The target was the thiosulfate sulfurtransferase GlpE from Roseburia.

Target sequence: MAFYTIYPRDIQNICFQKRVRVVDIREPQEYRKYHYPGAVNIPYSDEDSWCCRFSKYRPLLLYCEYGSTSLLAARKLGKEGYEVYTVIGGANAMQEQLRR

Starting nanobody, numbered sequentially: DVQLVESGGGLVQPGGSLRLSCAASGFTGRVTGEGWFRQAPGKEREFIGTIILSTGIHWYAVSEKGRFTISRDNSKNTLYLQMNSLRPEDTAVYYCARRDQIDDGDLMVYWGQGTLVTVSS

Backbone model:
């Protein structure tokens, strides 16, 4: 059981070093505006069935818009035995990294 | 079948330049990004930078900004690393990496064999 918080600057390294499944948990309209290349859109839900969408054989990298929802989701999944990374500052911070 | 082949490594004096190449062949997946890493003796593999092919946007490690430039020739399916103002601490085996989307959210990563760069006075 483990979850990890990472900064946007660490995403590329994690995604190259581990075979993670990248999950955008935002609403589809935000996903369509921007998403990390190759990410799947699985909008977050408080329903227990939401976490059944994920295999425990693959590390997960989750992000939301600002990081708070994906931290909550990562904590929940970590308690269920998933290996999960969540991005500090979410998609907003990820896009700010690109401007630098 | 699938192959990443780095080339261009060698011995260079401090202050010199090298251009590394990474030729990709045999891939059928949708490439989402390509990058360069290096590993000095006794150290962990270190991220240098990447290009995200769907957007053309470059990401560099902060410490390497300004000296190293990543570029790509799409017609040759080849990634480049231009290294300028080389220092002895740049001595390492340099690896290219390619990331393909093989399913929704499922990204497969491939690594080349590495090419040695030695910077010594």

All structures and effects on binding described here were computed rather than measured.

## Gly105Asp

Under the Gly105Asp change, interaction with the target was predicted to be disfavoured. Gly105, in the binder's CDR3, had formed main-chain hydrogen bonds with the backbone of target Val22 and Gly38, whereas the mutant could not be placed reliably. In this setting, the close approach of the two backbones may have left little room for a side chain. The starting design remained the incumbent.

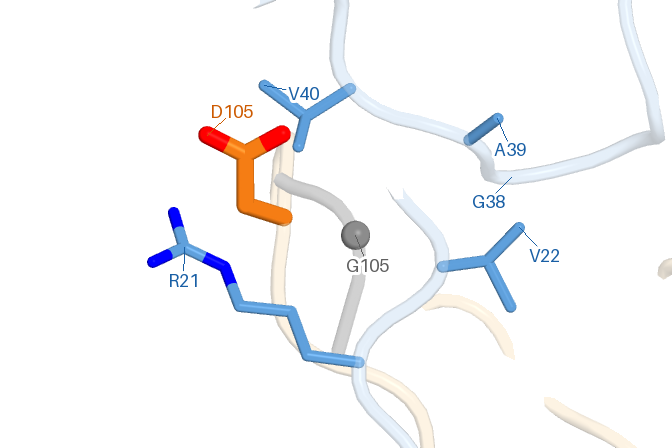
Gly105Asp laid onto the earlier pose near target Arg21, Val22, Gly38 and Val40, with the old side chain gray, the new one orange and target residues blue. The close-ups each come from a single predicted structure, whose polar contacts are dashed; the text follows the consensus of the predictions, so the two can differ.

## Ile52Glu

The Ile52Glu mutant was predicted to bind better and became the incumbent. This CDR2 position lay against target Pro37 both before and after the change. Elsewhere, binder Phe37 exchanged target Asn13 for Gln17, binder Arg45 and Thr50 gained hydrogen bonds to target Gln17 and Gln12 respectively, and binder Trp111 lost contact with target Phe16. Since the glutamate found no new partner, the benefit may have come from a resettling of the wider interface.

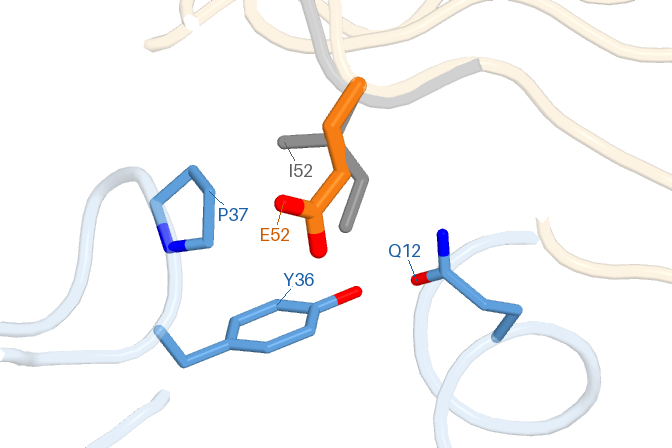
Ile52Glu beside target Gln12, Tyr36 and Pro37.

## Gly33Tyr + Trp59Asn

When Gly33Tyr + Trp59Asn was introduced, predicted affinity fell, and neither change was kept. Gly33 in CDR1 had only grazed target Phe16, while Trp59 in CDR2 had rested against target Gln12, Gln97 and Leu98. The mutant had no dependable binding geometry. Loss of the broad indole surface and crowding by the tyrosine were both plausible causes, but could not be separated.

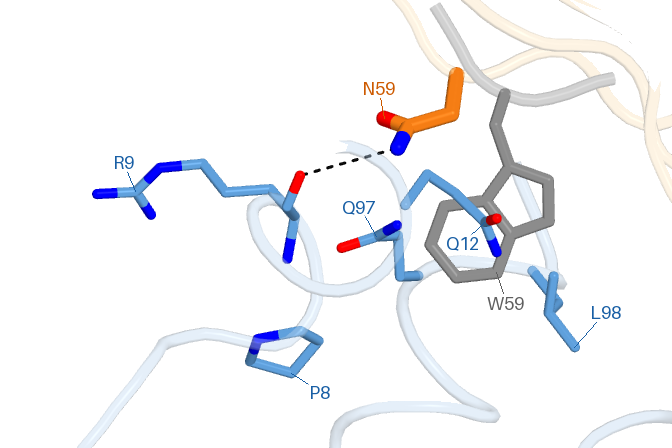
Trp59Asn with target Arg9, Gln12, Gln97 and Leu98.

## Arg99Lys + Gly105Lys

Arg99Lys + Gly105Lys appeared to hurt modelled binding severely and was set aside. In CDR3, Arg99 had hydrogen-bonded to target Gln12 and Tyr36 and lain against Phe16 and Tyr36, while binder Gly105 had paired with the target backbone. No reliable complex emerged for the mutant. Lysine retains arginine's charge without its flat, multiply hydrogen-bonding head, and adds considerable bulk in place of glycine, so either change could have been responsible.

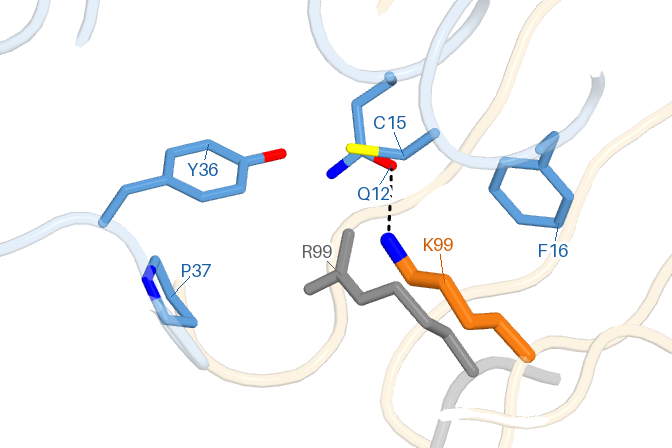
Arg99Lys among target Gln12, Phe16, Tyr36 and Pro37.

## Ile102Leu

Under Ile102Leu, the computed interaction was essentially unaffected, and the incumbent stood. The CDR3 isoleucine had merely brushed target Arg19, and the leucine made no persistent contact. Binder Asp106 gained a salt bridge to target Arg21 and binder Trp59 reached target Arg9, while CDR3 lost contacts with target Val22, Gly38 and Val40. These shifts may have offset one another.

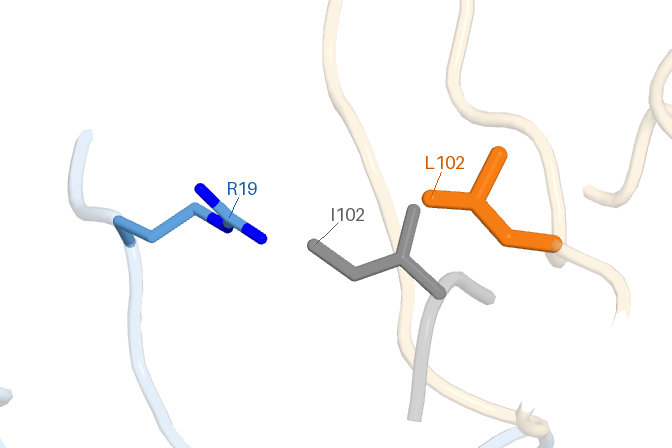
Ile102Leu near target Arg19.

## Val109Phe

The Val109Phe mutant was expected to bind far worse and was discarded. Val109 in CDR3 had sat against target Phe16, and with phenylalanine there the binder's placement became uncertain. Both side chains are hydrophobic, which suggested that the ring was too large for the available space.

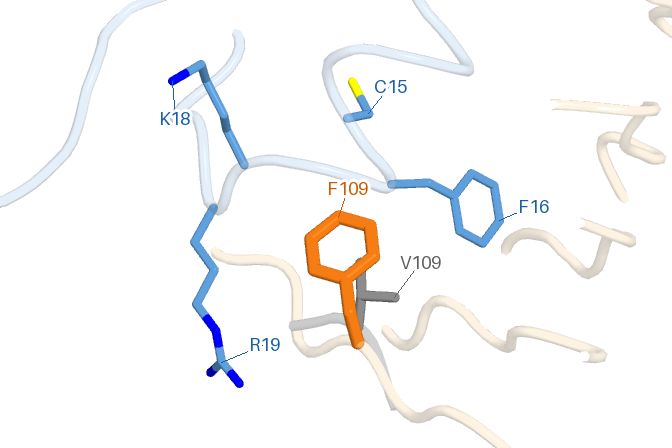
Val109Phe with target Cys15, Phe16, Lys18 and Arg19.

## Gly105Val

With Gly105Val in the binder, predicted affinity dropped sharply, leaving the incumbent in place. The glycine's backbone bonds to target Val22 and Gly38 gave way to a complex that could not be modelled with confidence. Valine branches next to the main chain and probably hindered the conformation that CDR3 used in this background.

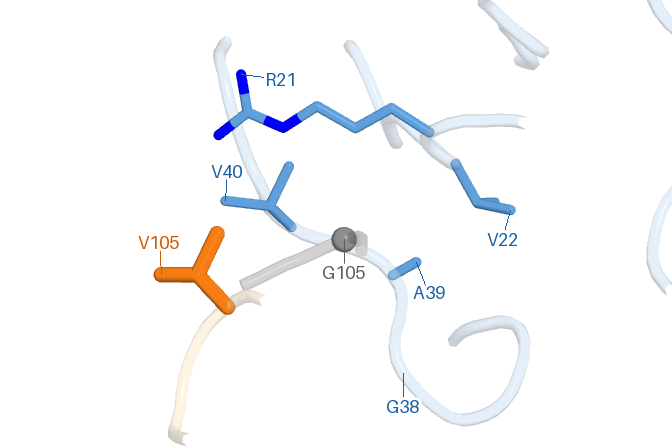
Gly105Val laid onto the earlier pose near target Arg21, Val22, Gly38 and Val40.

## Leu107Tyr

Leu107Tyr appeared to help predicted binding greatly and joined Glu52 in the incumbent. The CDR3 leucine had contacted only target Gly38. Tyrosine lay against target Cys15, Arg19 and Val20, hydrogen-bonded to the backbone of Cys15 and Val20, and made a main-chain hydrogen bond with Arg19. An aromatic ring tipped with a hydroxyl seemed well suited to a patch offering both nonpolar surface and free backbone groups.

Binder Arg99 meanwhile traded its contacts with target Gln12 and Tyr36 for a hydrogen bond to the Pro37 backbone. Binder Trp59 gained contact with target Arg9, and binder Asp106 added a salt bridge to target Arg21.

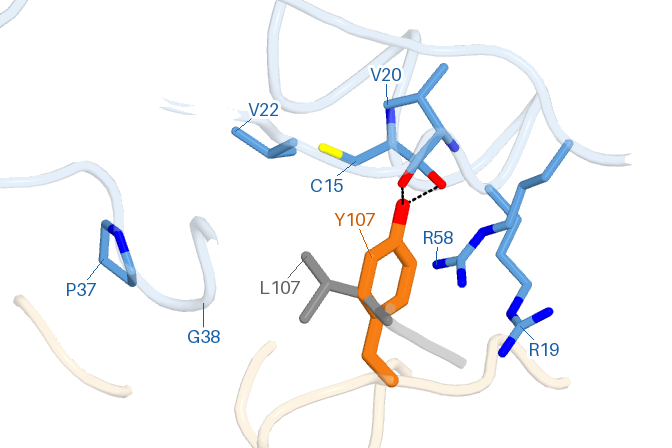
Leu107Tyr among target Cys15, Arg19, Val20 and Gly38.

## Asp106Thr + Val109Ala

Under Asp106Thr + Val109Ala, interaction was predicted to be strongly disfavoured, and the pair was rejected. In CDR3, Asp106 had formed salt bridges with target Arg19, Arg21 and Arg58, and binder Val109 had contacted target Phe16. The mutant adopted no trustworthy pose. It lacked both a complementary charge and some hydrophobic surface, and the cost of each remained unresolved.

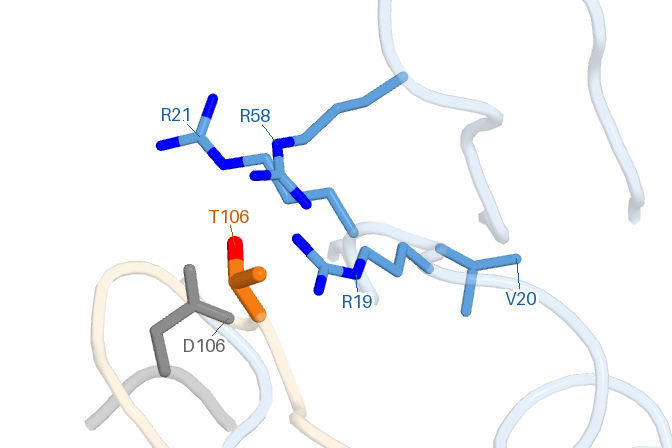
Asp106Thr with target Arg19, Arg21 and Arg58.

## Tyr107Ser

The Tyr107Ser mutant bound worse in the prediction, so tyrosine was retained. Serine kept the main-chain bond with target Arg19, but lost the ring's packing and the hydrogen bonds to target Cys15 and Val20. The salt bridge from binder Asp106 to target Arg21 also disappeared, and a few new contacts elsewhere did not compensate. A hydroxyl on so short a side chain was apparently insufficient.

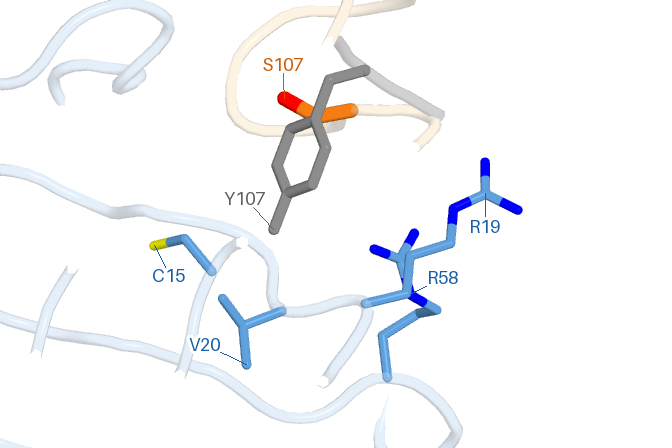
Tyr107Ser beside target Cys15, Arg19 and Val20.

## Ser54Met + Tyr107Asp

On introduction of Ser54Met + Tyr107Asp, computed affinity fell steeply, and the incumbent was unchanged. Ser54 in CDR2 had scarcely reached target Pro37, whereas binder Tyr107 had engaged target Cys15, Arg19 and Val20. The mutant could not be positioned reliably. The earlier contacts made loss of the tyrosine the likelier cause, although this pair alone could not establish that.

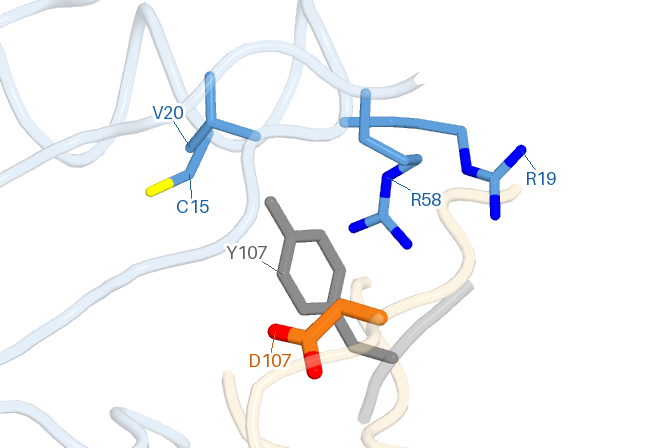
Tyr107Asp in the double mutant, with target Cys15, Arg19, Val20 and Arg58.

## Ala97Leu

Ala97Leu seemed very harmful to predicted binding and was not carried forward. Ala97, at the base of CDR3, had touched target Phe16, and the leucine mutant yielded no convincing complex. As at binder position 109, enlarging a side chain next to this target ring probably overfilled a close fit.

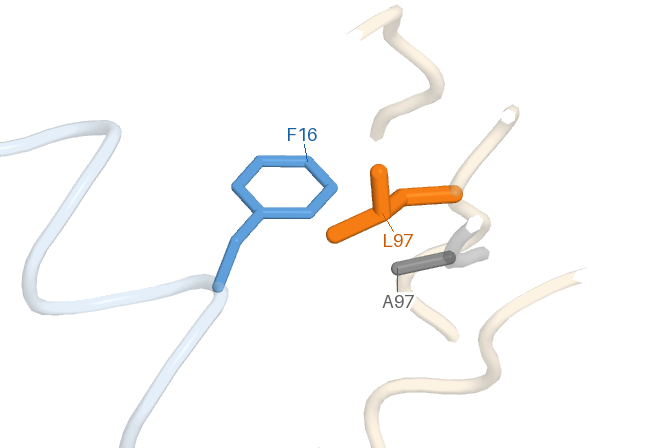
Ala97Leu next to target Phe16.

## Tyr107Asp

Under Tyr107Asp alone, the modelled interaction was strongly disfavoured, and tyrosine again stayed. Its contacts with target Cys15, Arg19 and Val20 were replaced by no well-defined arrangement, so this change sufficed for a large loss without Ser54Met. Despite the nearby target arginines, a short carboxylate presumably fitted poorly because it could neither supply the ring's packing nor donate a hydrogen bond.

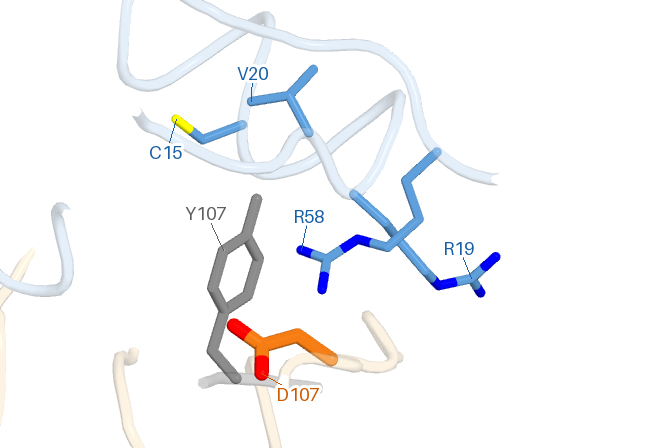
Tyr107Asp with target Cys15, Arg19, Val20 and Arg58.

## Asp106Ser

The Asp106Ser mutant was predicted to bind less well and was dropped. Salt bridges to target Arg19, Arg21 and Arg58 were reduced to a hydrogen bond with Arg58, and neighbouring binder Tyr107 lost its hold on target Cys15. Other CDR3 residues gained contacts, but a neutral hydroxyl appeared to be an inadequate substitute for negative charge at this basic patch.

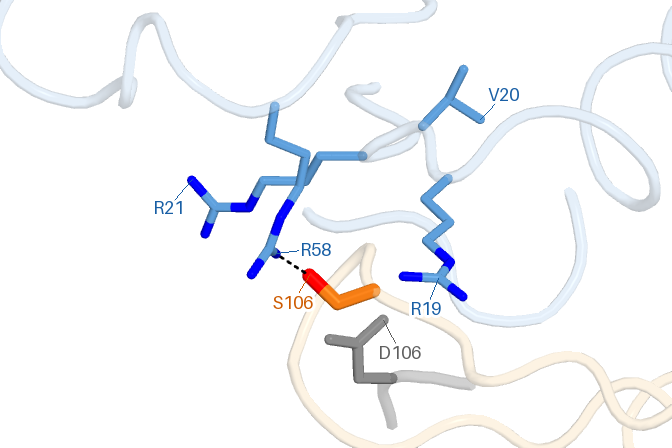
Asp106Ser near target Arg19, Arg21 and Arg58.

## Thr32Leu + Gly105Asp

When Thr32Leu + Gly105Asp was introduced, predicted affinity rose, and the mutant became the incumbent. In CDR1, Thr32 had lacked a steady contact, whereas leucine rested on target Pro37. Binder Gly105 by now only skimmed target Arg21 and Gly38, and its replacement made a backbone hydrogen bond with Arg21 and lay against Val40. Binder Asp106 and Val109 gained packing on target Arg21 and Arg19 respectively, although the salt bridge to Arg19 and hydrogen bonds to target Gln12 and Cys15 were lost.

Gly105Asp had been unfavourable in the starting design, where glycine paired with the target backbone. With that pairing already gone, there may have been room for aspartate. Alternatively, the leucine may have outweighed a continuing cost, since neither change was tested alone in this background.

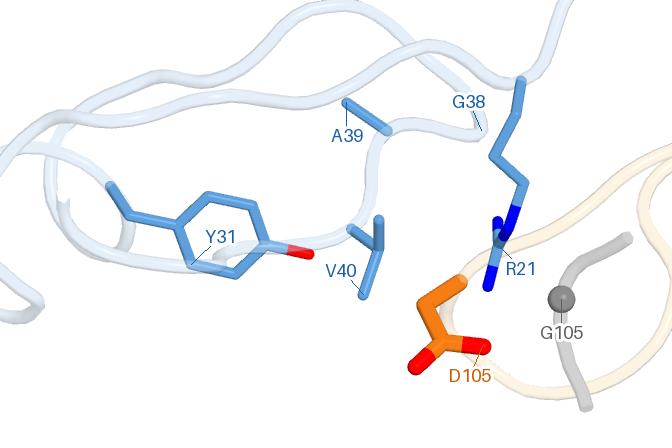
Gly105Asp with target Arg21, Tyr31, Gly38 and Val40.

## His58Ile

His58Ile seemed not to matter for predicted binding and was not adopted. Neither residue at this CDR2 position made a lasting contact with the target, consistent with the neutral result.

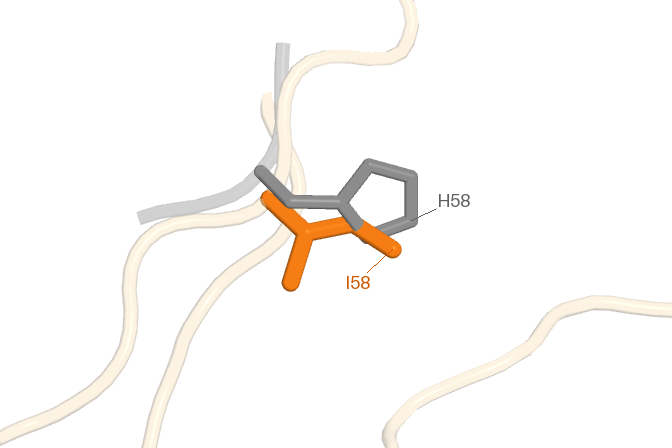
His58Ile, with no target residue close enough to be drawn.

## The preferred design and its interface

The best design overall carried Thr32Leu + Ile52Glu + Gly105Asp + Leu107Tyr. It had a confidently modelled interface and was predicted to bind far better than the starting nanobody.

Final sequence: DVQLVESGGGLVQPGGSLRLSCAASGFTGRVLGEGWFRQAPGKEREFIGTIELSTGIHWYAVSEKGRFTISRDNSKNTLYLQMNSLRPEDTAVYYCARRDQIDDDDYMVYWGQGTLVTVSS

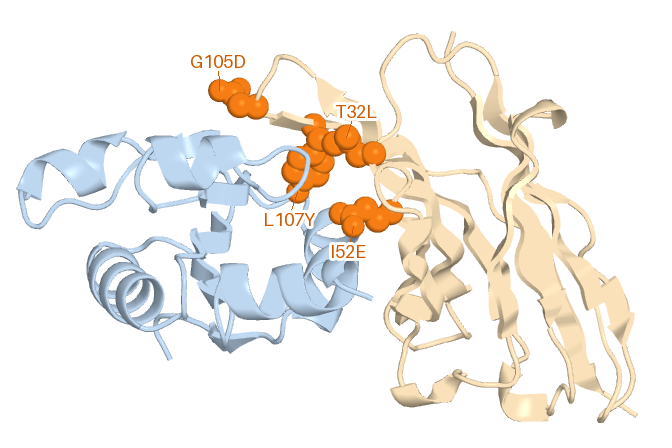
The whole final complex, with the target pale blue, the binder pale orange and side chains that differ from the start as orange spheres.

Taken together, the predictions favoured a binder that closely surrounded target Phe16, here with Phe37, Thr50, Ala97, Arg99, Val109 and Trp111. Small hydrophobic side chains suited binder positions 97 and 109. The clearest preferences in the rest of CDR3 were for tyrosine at 107, combining packing with hydrogen bonding to the target backbone, and for an acidic residue at 106, facing target Arg21 and Arg58. Binder Leu32 and Glu52 against target Pro37, and binder Trp59 against target Arg9, Gln12 and Gln97, extended the site, although positions 32, 59 and 99 were varied only in double mutants.

The predictions argued against added bulk at binder positions 97 and 109, removal of the charge at 106, and short polar or acidic residues at 107. At 105 they favoured glycine while it paired with the target backbone, and accepted aspartate only in a later background that included Leu32 and Tyr107.